Designing a nanobody against a Chloroflexota CCA-adding enzyme domain

The target is a CCA-adding enzyme C-terminal domain-containing protein from Chloroflexota.

Target sequence: MKRLNPPAKLTRVVKDTARLKLHLPLLNNPSLKPSEIYYFLQEYAPLAIKANIIAEDEPMIRQHLELFFSKLRYVKPCLNGEELQRLGIPAGTKLGEILEILHKARLDGEVTTKDDEEKLAQRLKP

Starting nanobody, numbered sequentially along the chain: EVQLVESGGGVVQPGGSLRLSCAASGSLSGLREAAWYRQAPGKQRELVALITRGDVRLSADSVKGRFTISRVNAKDTVYLQMNSLRPEDTALYYCYMAQVTVDDTVDYWGQGTLVTVSS

Predicted starting complex, target first:
């Protein structure tokens, strides 16, 4: 076989672990919103986040890492792109922007039901 | 291959402002994470501000509200706007960029630009 090297994902995990370690002081802030935690950490491989949880001694940083790993990374808007298009939002950049706003609002607890998401999406329509 | 070149450092009085720039020489494909770090004499290098591949901006508590990271022009140039400068901001400021793929992460560091805040 031509390639018996470790999977490329393992190399990414090792480098992500080191890169995240460099940036961890950003998480030592009690005022961070869940959406801020999510959009920072979603850039990193989950195993790299897990490795930093195990190694981290600062309780607030560990708490934020654990919140993402166990909960935030699974949070999605109730509405998807097809549903937004049916509400009159054109495909493309605007649709993506609205999905991100809905996602942040749900992460931060500003919307809690699909109906609330629909109302917010209607207010954001061009 | 890719080199990061910082500019905009200098000497400024307390309360003043500076804008640091970081340009990548060569072509970086895809979206990139970028950051500014600083190192004062005798201290460890510390993260100052970071912009994610998705343009989410975060700053260290010590500079929150005073420093803003940004980028323009297909994300090839990164800036740090530094306002309300204090003597403790005196440091060598380094640009950092990471190109992240499914398979790997490649880091790039600049050589640094000196910022001195003194009376």
């Amino acid at each position: 076989m031509k390639r018996l090297n470790p999977p490329a994902k393992l190399t990414r995990v090792v480098k992500d672990t080191a890169r995240l370690k460099l940036h961890l002081p950003l998480l030592n802030n009690p005022s961070l919103k869940p959406s801020e935690i999510y959009y920072f950490l979603q850039e990193y491989a989950p195993l790299a986040i897990k490795a930093n949880i195990i190694a981290e001694d600062e309780p607030m940083i560990r708490q934020h890492l654990e919140l993402f790993f166990s909960k935030l990374r699974y949070v999605k808007p109730c509405l998807n792109g097809e549903e937004l298009q049916r509400l009159g939002i054109p495909a493309g950049t605007k649709l993506g922007e609205i999905l991100e706003i809905l996602h942040k609002a749900r992460l931060d607890g500003e919307v809690t039901t699909k109906d609330d998401e629909e109302k917010l999406a209607q207010r954001l329509k061009p | 291959e890719v080199q990061l070149v910082e500019s905009g450092g200098g000497v400024v009085q307390p309360g003043g402002s500076l804008r640091l720039s970081c340009a990548a020489s060569g072509s970086l494909s895809g979206l990139r994470e970028a950051a500014w770090y600083r190192q004062a004499p005798g201290k460890q290098r510390e993260l100052v501000a970071l912009i994610t591949r998705g343009d989410v901006r975060l700053s260290a508590d010590s500079v929150k509200g005073r420093f803003t990271i940004s980028r323009v022009n297909a994300k090839d140039t990164v800036y740090l706007q530094m306002n309300s400068l204090r003597p403790e901001d005196t440091a060598l400021y380094y640009c950092y960029m990471a190109q992240v793929t499914v398979d790997d992460t490649v880091d790039y560091w600049g050589q640094g630009t000196l910022v001195t805040v003194s009376s």

All structures and binding outcomes here are predicted by computation, not measured in a laboratory.

1. The first candidate changes the binder's CDR3 residue Thr105, which hydrogen-bonds to target Asp16, to Arg. True or false: would it outperform the starting template? True, predicted binding is far better, and it becomes the template. Arg105 forms a salt bridge with Asp16 and lies against target Lys15, Arg19 and Tyr44, while binder Asp107 replaces Glu33 as Arg19's ionic partner. Arginine probably suits this site by combining a complementary charge with a long packing surface.

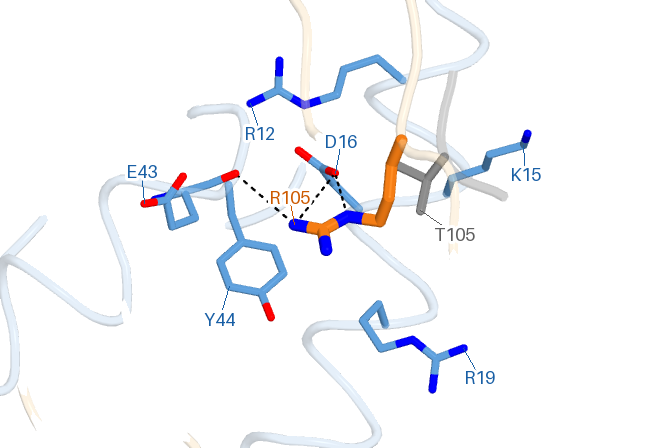
Thr105 to Arg near target Lys15, Asp16, Arg19 and Tyr44, with the old side chain gray, the new one orange and target residues blue. Dashes in these pictures mark polar contacts in a single prediction; the text counts only contacts that most of the models share.

2. Ser59 in CDR2 grazes target Leu26, and Asp107 in CDR3 pairs with target Arg19. How would you characterise binding after Ser59 to Ile and Asp107 to His? It is predicted to be severely impaired, so the template stays. No reliable bound arrangement emerges, leaving no contacts to inspect. Losing the negative charge beside Arg19 is a plausible cause, but either mutation could be responsible.

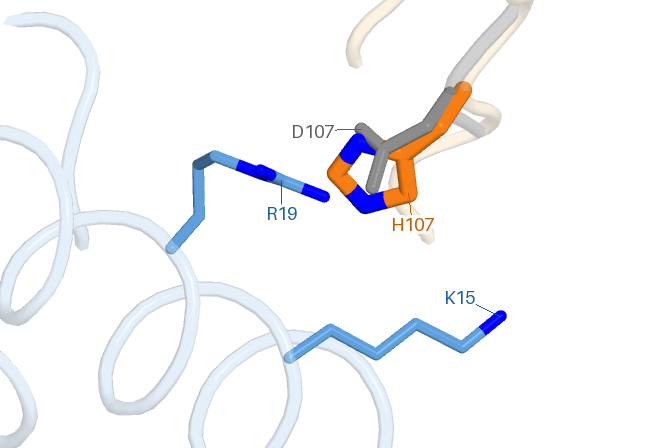
Asp107 to His, overlaid on the template's pose beside target Lys15 and Arg19.

3. Val102 in CDR3 shares a backbone-to-backbone hydrogen bond with target Lys9. Does Val102 to Glu cost us anything? No, predicted binding holds about level, and the template is kept. Glu102 only brushes target Lys9 and Arg12. An acid near these basic residues seems to add little when no salt bridge forms.

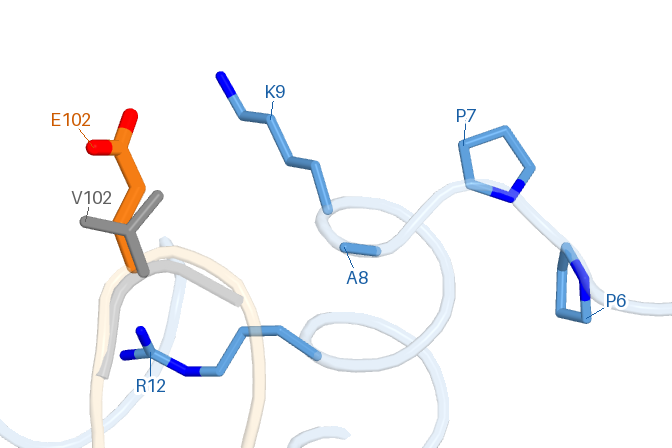
Val102 to Glu beside target Lys9 and Arg12.

4. Glu33 in CDR1 hydrogen-bonds to target Tyr44, while in CDR3 Val100 rests on target Arg12 and Asp107 pairs with Arg19. Is it true that Glu33 to Ser, Val100 to Ile and Asp107 to Glu would together beat the template? No, the two are predicted roughly to tie, and the template stands. Ser33 hydrogen-bonds to target Glu43, Ile100 also reaches Glu43, and Glu107 keeps the salt bridge. These gains may be offset as binder Thr52 and Arg53 lose contacts with target Phe40 and Gln42.

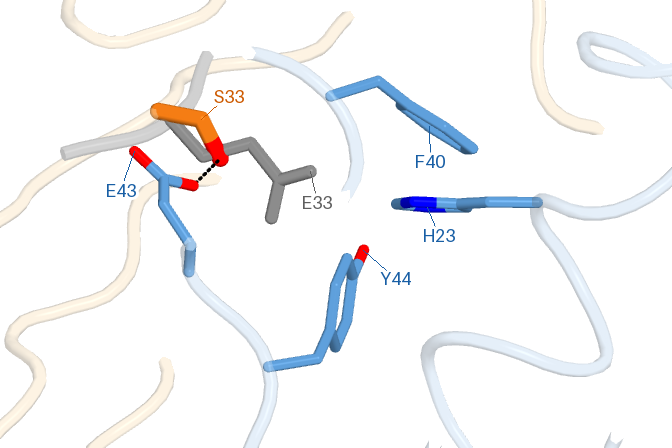
Glu33 to Ser among target His23, Phe40, Glu43 and Tyr44.

5. Glu33 to Ser returns, again replacing the partner of target Tyr44, now alongside Leu58 to Phe in CDR2, where leucine touches target Leu26 and Phe40. What happens to binding? It is predicted to improve, and both mutations enter the template. Phe58 keeps leucine's contacts and extends to target Leu32 and Glu36. Ser33 hydrogen-bonds to target Glu43, which also gains a salt bridge from binder Arg105. The ring may cover this largely hydrophobic patch better, and removing an acid near Glu43 may help too, but the effects are not separated.

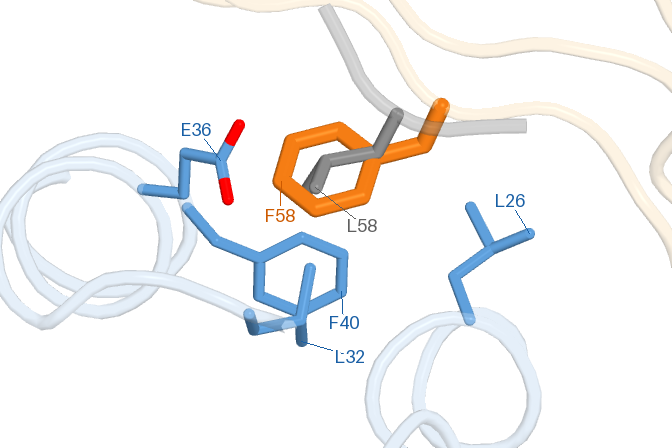
Leu58 to Phe among target Leu26, Leu32, Glu36 and Phe40.

6. Gly30 in CDR1 has no lasting target contact, the backbone of Gly54 in CDR2 hydrogen-bonds to target Lys104, and Asp107 pairs with target Arg19. Do Gly30 to Asn, Gly54 to Glu and Asp107 to Glu cost us any binding? No, the candidate gains predicted binding, and all three are carried forward. Glu54 lies against target Tyr39 and hydrogen-bonds to Gln42, though it approaches the target's like-charged Glu100. Asn30 stays unengaged, Glu107 keeps the bridge, and binder Trp109 settles against Arg19. The added contacts may explain the gain, though no single mutation can claim it.

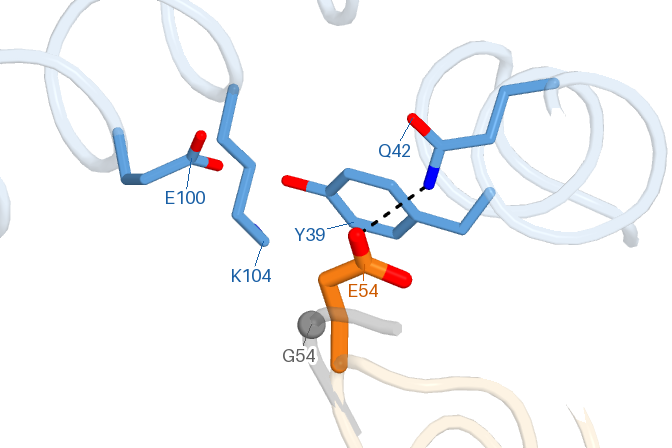
Gly54 to Glu among target Tyr39, Gln42, Glu100 and Lys104.

7. In CDR3, Tyr96 both packs against and hydrogen-bonds to target Arg19, and Asp104 forms a salt bridge with target Lys15. True or false: would Tyr96 to Asp with Asp104 to Phe outperform the template? False, it is predicted to underperform and is set aside. Asp96 pairs with Arg19, but Phe104 merely skims target Arg12, and binder Val100 and Trp109 lose their packing. The new salt bridge apparently cannot repay the lost one and the lost packing.

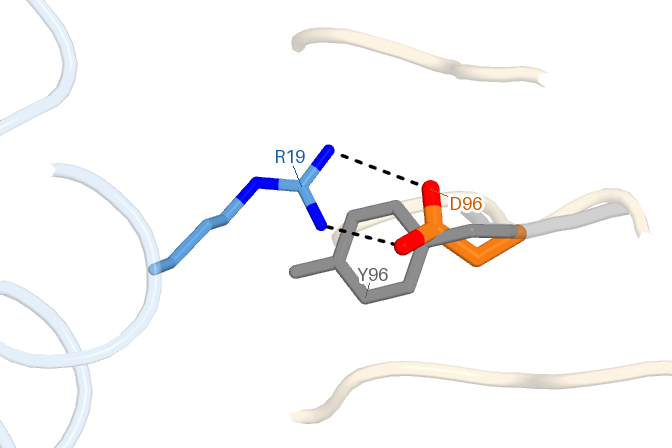
Tyr96 to Asp beside target Arg19.

8. Binder Glu54 contacts target Tyr39 and Gln42, while Arg105 bridges target Asp16 and Glu43 and leans on Lys15 and Tyr44. How does binding fare with Glu54 to Ser and Arg105 to Lys? It is predicted to be far weaker, and neither is kept. Ser54 stays on Tyr39 but trades Gln42 for a hydrogen bond to target Glu100. Lys105 holds Lys15 and Asp16 but loses Glu43 and Tyr44. Lysine's compact amine may be unable to span what arginine's broad guanidinium does, although Ser54 may share the blame.

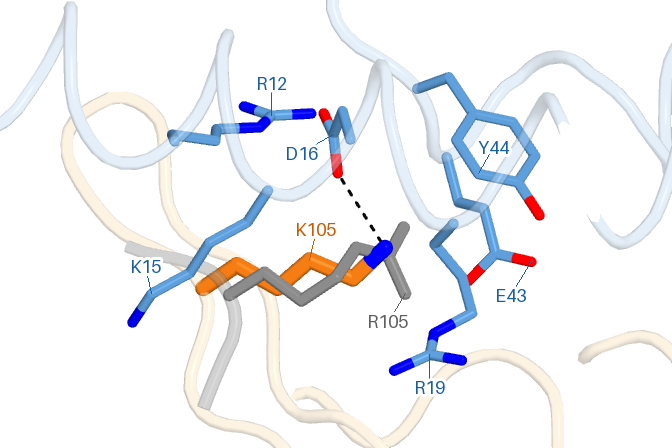
Arg105 to Lys among target Lys15, Asp16, Glu43 and Tyr44.

9. Binder Phe58 covers target Leu26, Leu32, Glu36 and Phe40. Does Phe58 to Val cost us anything? Yes, predicted binding drops, so phenylalanine stays. Val58 reaches only Leu26 and Phe40. Because this mutation comes alone, it suggests that hydrophobicity is not enough here, and that the side chain must also be large enough to span the patch.

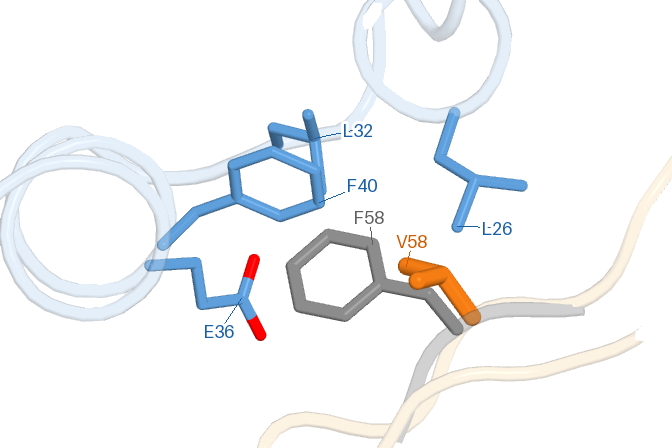
Phe58 to Val among target Leu26, Leu32, Glu36 and Phe40.

10. This candidate combines Phe58 to Leu on that same patch, Glu54 to Ala beside target Tyr39 and Gln42, and Val100 to Ile against target Arg12. Would it outperform the template? No, it is expected to bind less well and is dropped. Leu58 misses target Leu32 and Glu36, as valine did. Ala54 gives up Gln42 while its backbone bonds to target Lys104. Ile100 reaches target Glu43, but binder Arg105 loses its bridge there. Reduced coverage at position 58 probably contributes, among several changes.

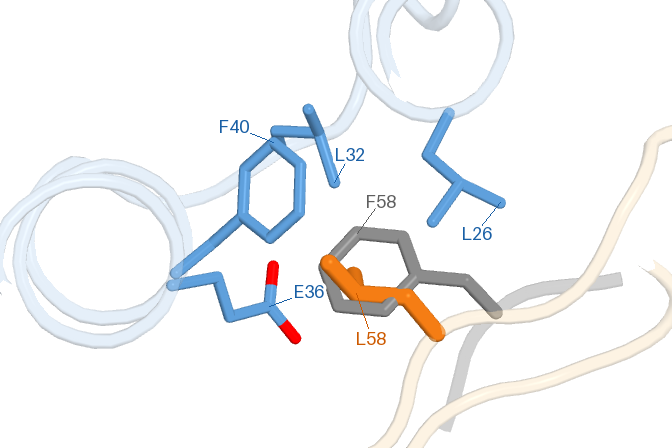
Phe58 to Leu among target Leu26, Leu32, Glu36 and Phe40.

11. Arg32 in CDR1 rests against target Glu43, and Arg105 pairs with both that residue and target Asp16. How would you characterise Arg32 to Gly with Arg105 to Ser? Modelled binding is impaired, and the template is retained. Ser105 manages only a hydrogen bond to Asp16, Gly32 scarcely meets Glu43, and binder Tyr37 and Tyr96 lose their hydrogen bonds to target Arg19. Both replacements are probably too short to maintain the original contacts.

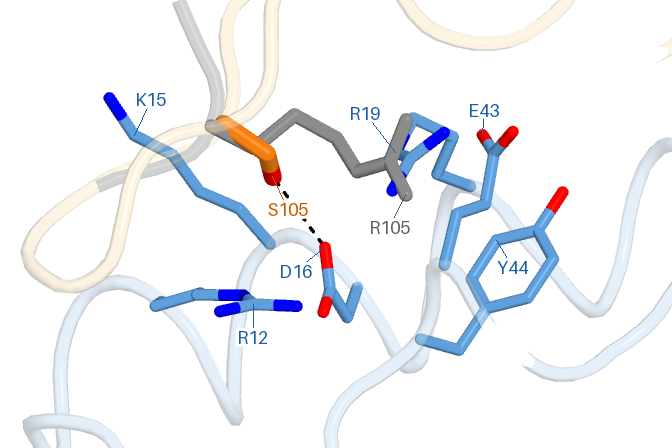
Arg105 to Ser among target Lys15, Asp16, Glu43 and Tyr44.

12. Val56 in CDR2 touches target Glu36 and Tyr39, the backbone of Thr101 in CDR3 hydrogen-bonds to target Arg12, and Arg105 links target Asp16 and Glu43. Is there a cost to Val56 to Leu, Thr101 to Pro and Arg105 to Phe? Yes, the predicted loss is large, and none is adopted. The candidate cannot be placed on the target with confidence, so explanations are tentative. Phenylalanine cannot form salt bridges, and proline may distort the loop.

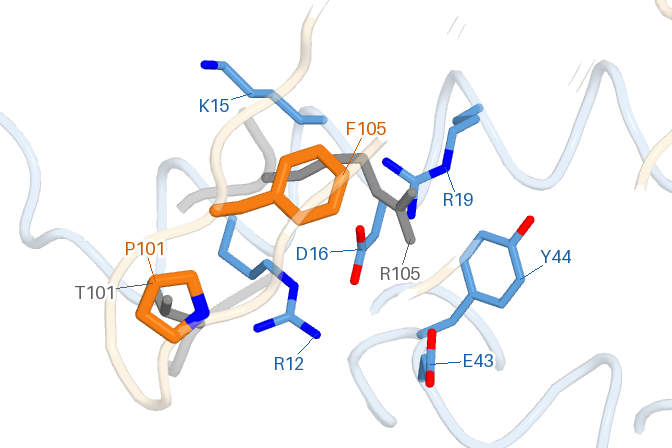
Arg105 to Phe and Thr101 to Pro, with target Arg12, Lys15, Asp16 and Glu43.

13. Besides its salt bridges, binder Arg105 packs against target Lys15 and Tyr44. True or false: would Arg105 to Tyr alone outperform the template? False, computed binding is weaker, and arginine remains. Tyr105 lies against target Arg12 and Lys15 and hydrogen-bonds to Asp16, but both bridges vanish, as do the contacts of binder Val100 and Thr101 with Arg12. Bulk and hydrogen bonding appear to be an incomplete substitute for arginine's charged tip.

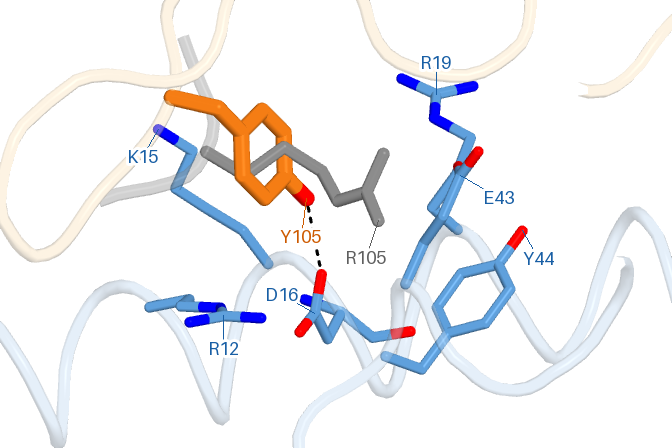
Arg105 to Tyr among target Arg12, Lys15, Asp16 and Glu43.

14. Binder Glu107 forms a salt bridge with target Arg19. What does Glu107 to Gln do to binding? The prediction is essentially unchanged, and the template keeps glutamate. Gln107 hydrogen-bonds to Arg19, while binder Tyr96 loses its own hydrogen bond there. A neutral partner of suitable shape seems sufficient, so charge loss alone is unlikely to explain candidate 2.

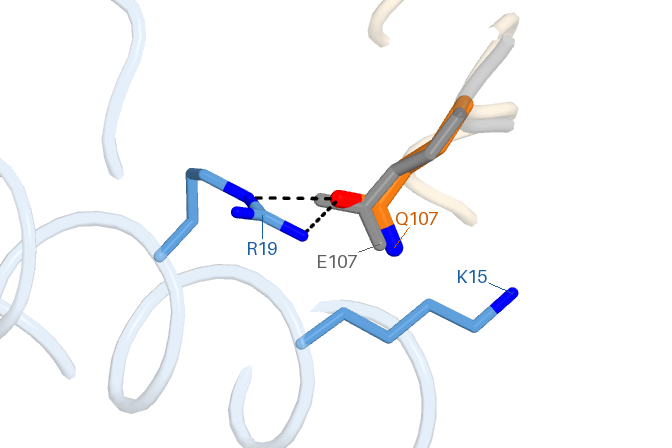
Glu107 to Gln beside target Lys15 and Arg19.

15. In the current template, Val102 makes only glancing contact with target Lys9 and Arg12. Does Val102 to Ile cost us anything? No, predicted binding holds, and the template is left as it is. Ile102 touches the same residues just as lightly. Together with the glutamate result, this suggests a peripheral side chain that contributes little.

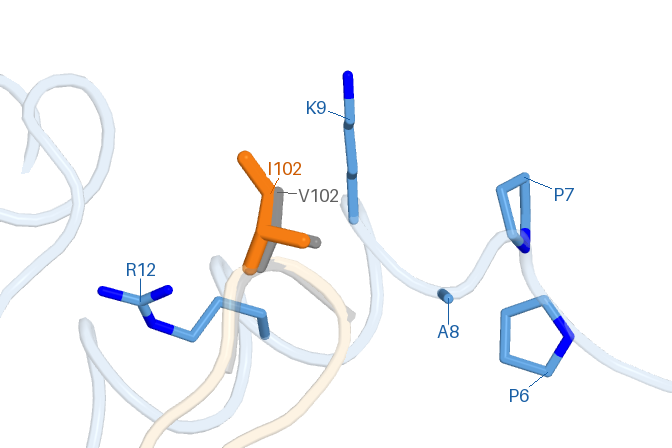
Val102 to Ile beside target Lys9 and Arg12.

16. Binder Arg32 lies against target Glu43. Is it true that Arg32 to Leu would beat the template? No, the two are predicted to be about even, and arginine is kept. The leucine rests on Glu43 as well, which suggests that this contact relies on packing more than on charge.

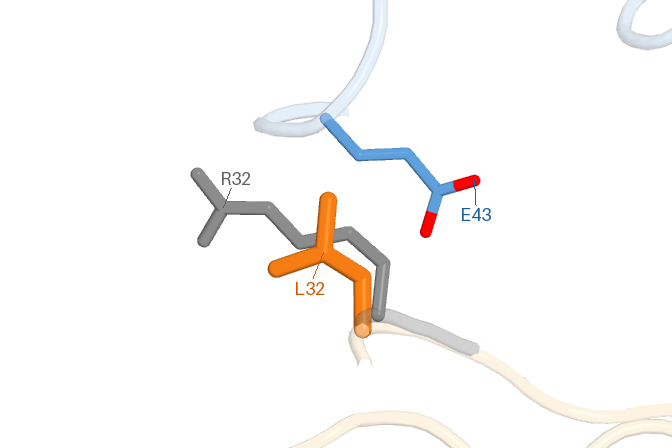
Arg32 to Leu beside target Glu43.

The best design overall is candidate 6, which carries Gly30 to Asn, Glu33 to Ser, Gly54 to Glu, Leu58 to Phe, Thr105 to Arg and Asp107 to Glu. It is predicted to bind far better than the starting nanobody, with a confidently modelled interface.

Final sequence: EVQLVESGGGVVQPGGSLRLSCAASGSLSNLRSAAWYRQAPGKQRELVALITREDVRFSADSVKGRFTISRVNAKDTVYLQMNSLRPEDTALYYCYMAQVTVDDRVEYWGQGTLVTVSS

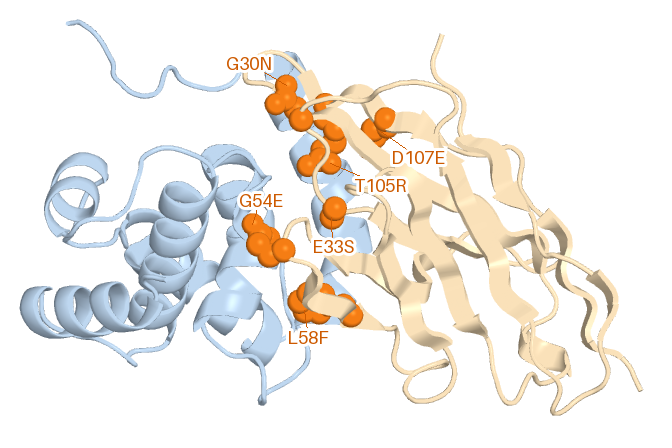
The whole final complex, with the target pale blue, the binder pale orange and side chains that differ from the start as orange spheres.

The predictions favor a binder anchored at positions 105 and 58. Arginine at 105 joins target Asp16 and Glu43 while packing against Lys15 and Tyr44. A large hydrophobic ring at 58, here phenylalanine, covers target Leu26, Leu32, Glu36 and Phe40.

Around these anchors, they favor glutamate or glutamine at binder position 107, facing target Arg19. Binder Ser33 by target Glu43, Glu54 by Tyr39 and Gln42, Tyr96 on Arg19 and Asp104 opposite Lys15 also look useful, though they were varied only in combinations. Framework residues Tyr37 and Leu47, with CDR2's Leu50, surround target His23 but remain untested. The binder tolerates leucine at 32, and glutamate or isoleucine at 102.

The predictions argue against shrinking binder Phe58, replacing Tyr96 and Asp104 together, or giving up Arg105, since every candidate that does so fares worse, even the one with lysine at 105. Ile59 with His107, and Leu56 with Pro101 and Phe105, are also combinations to avoid.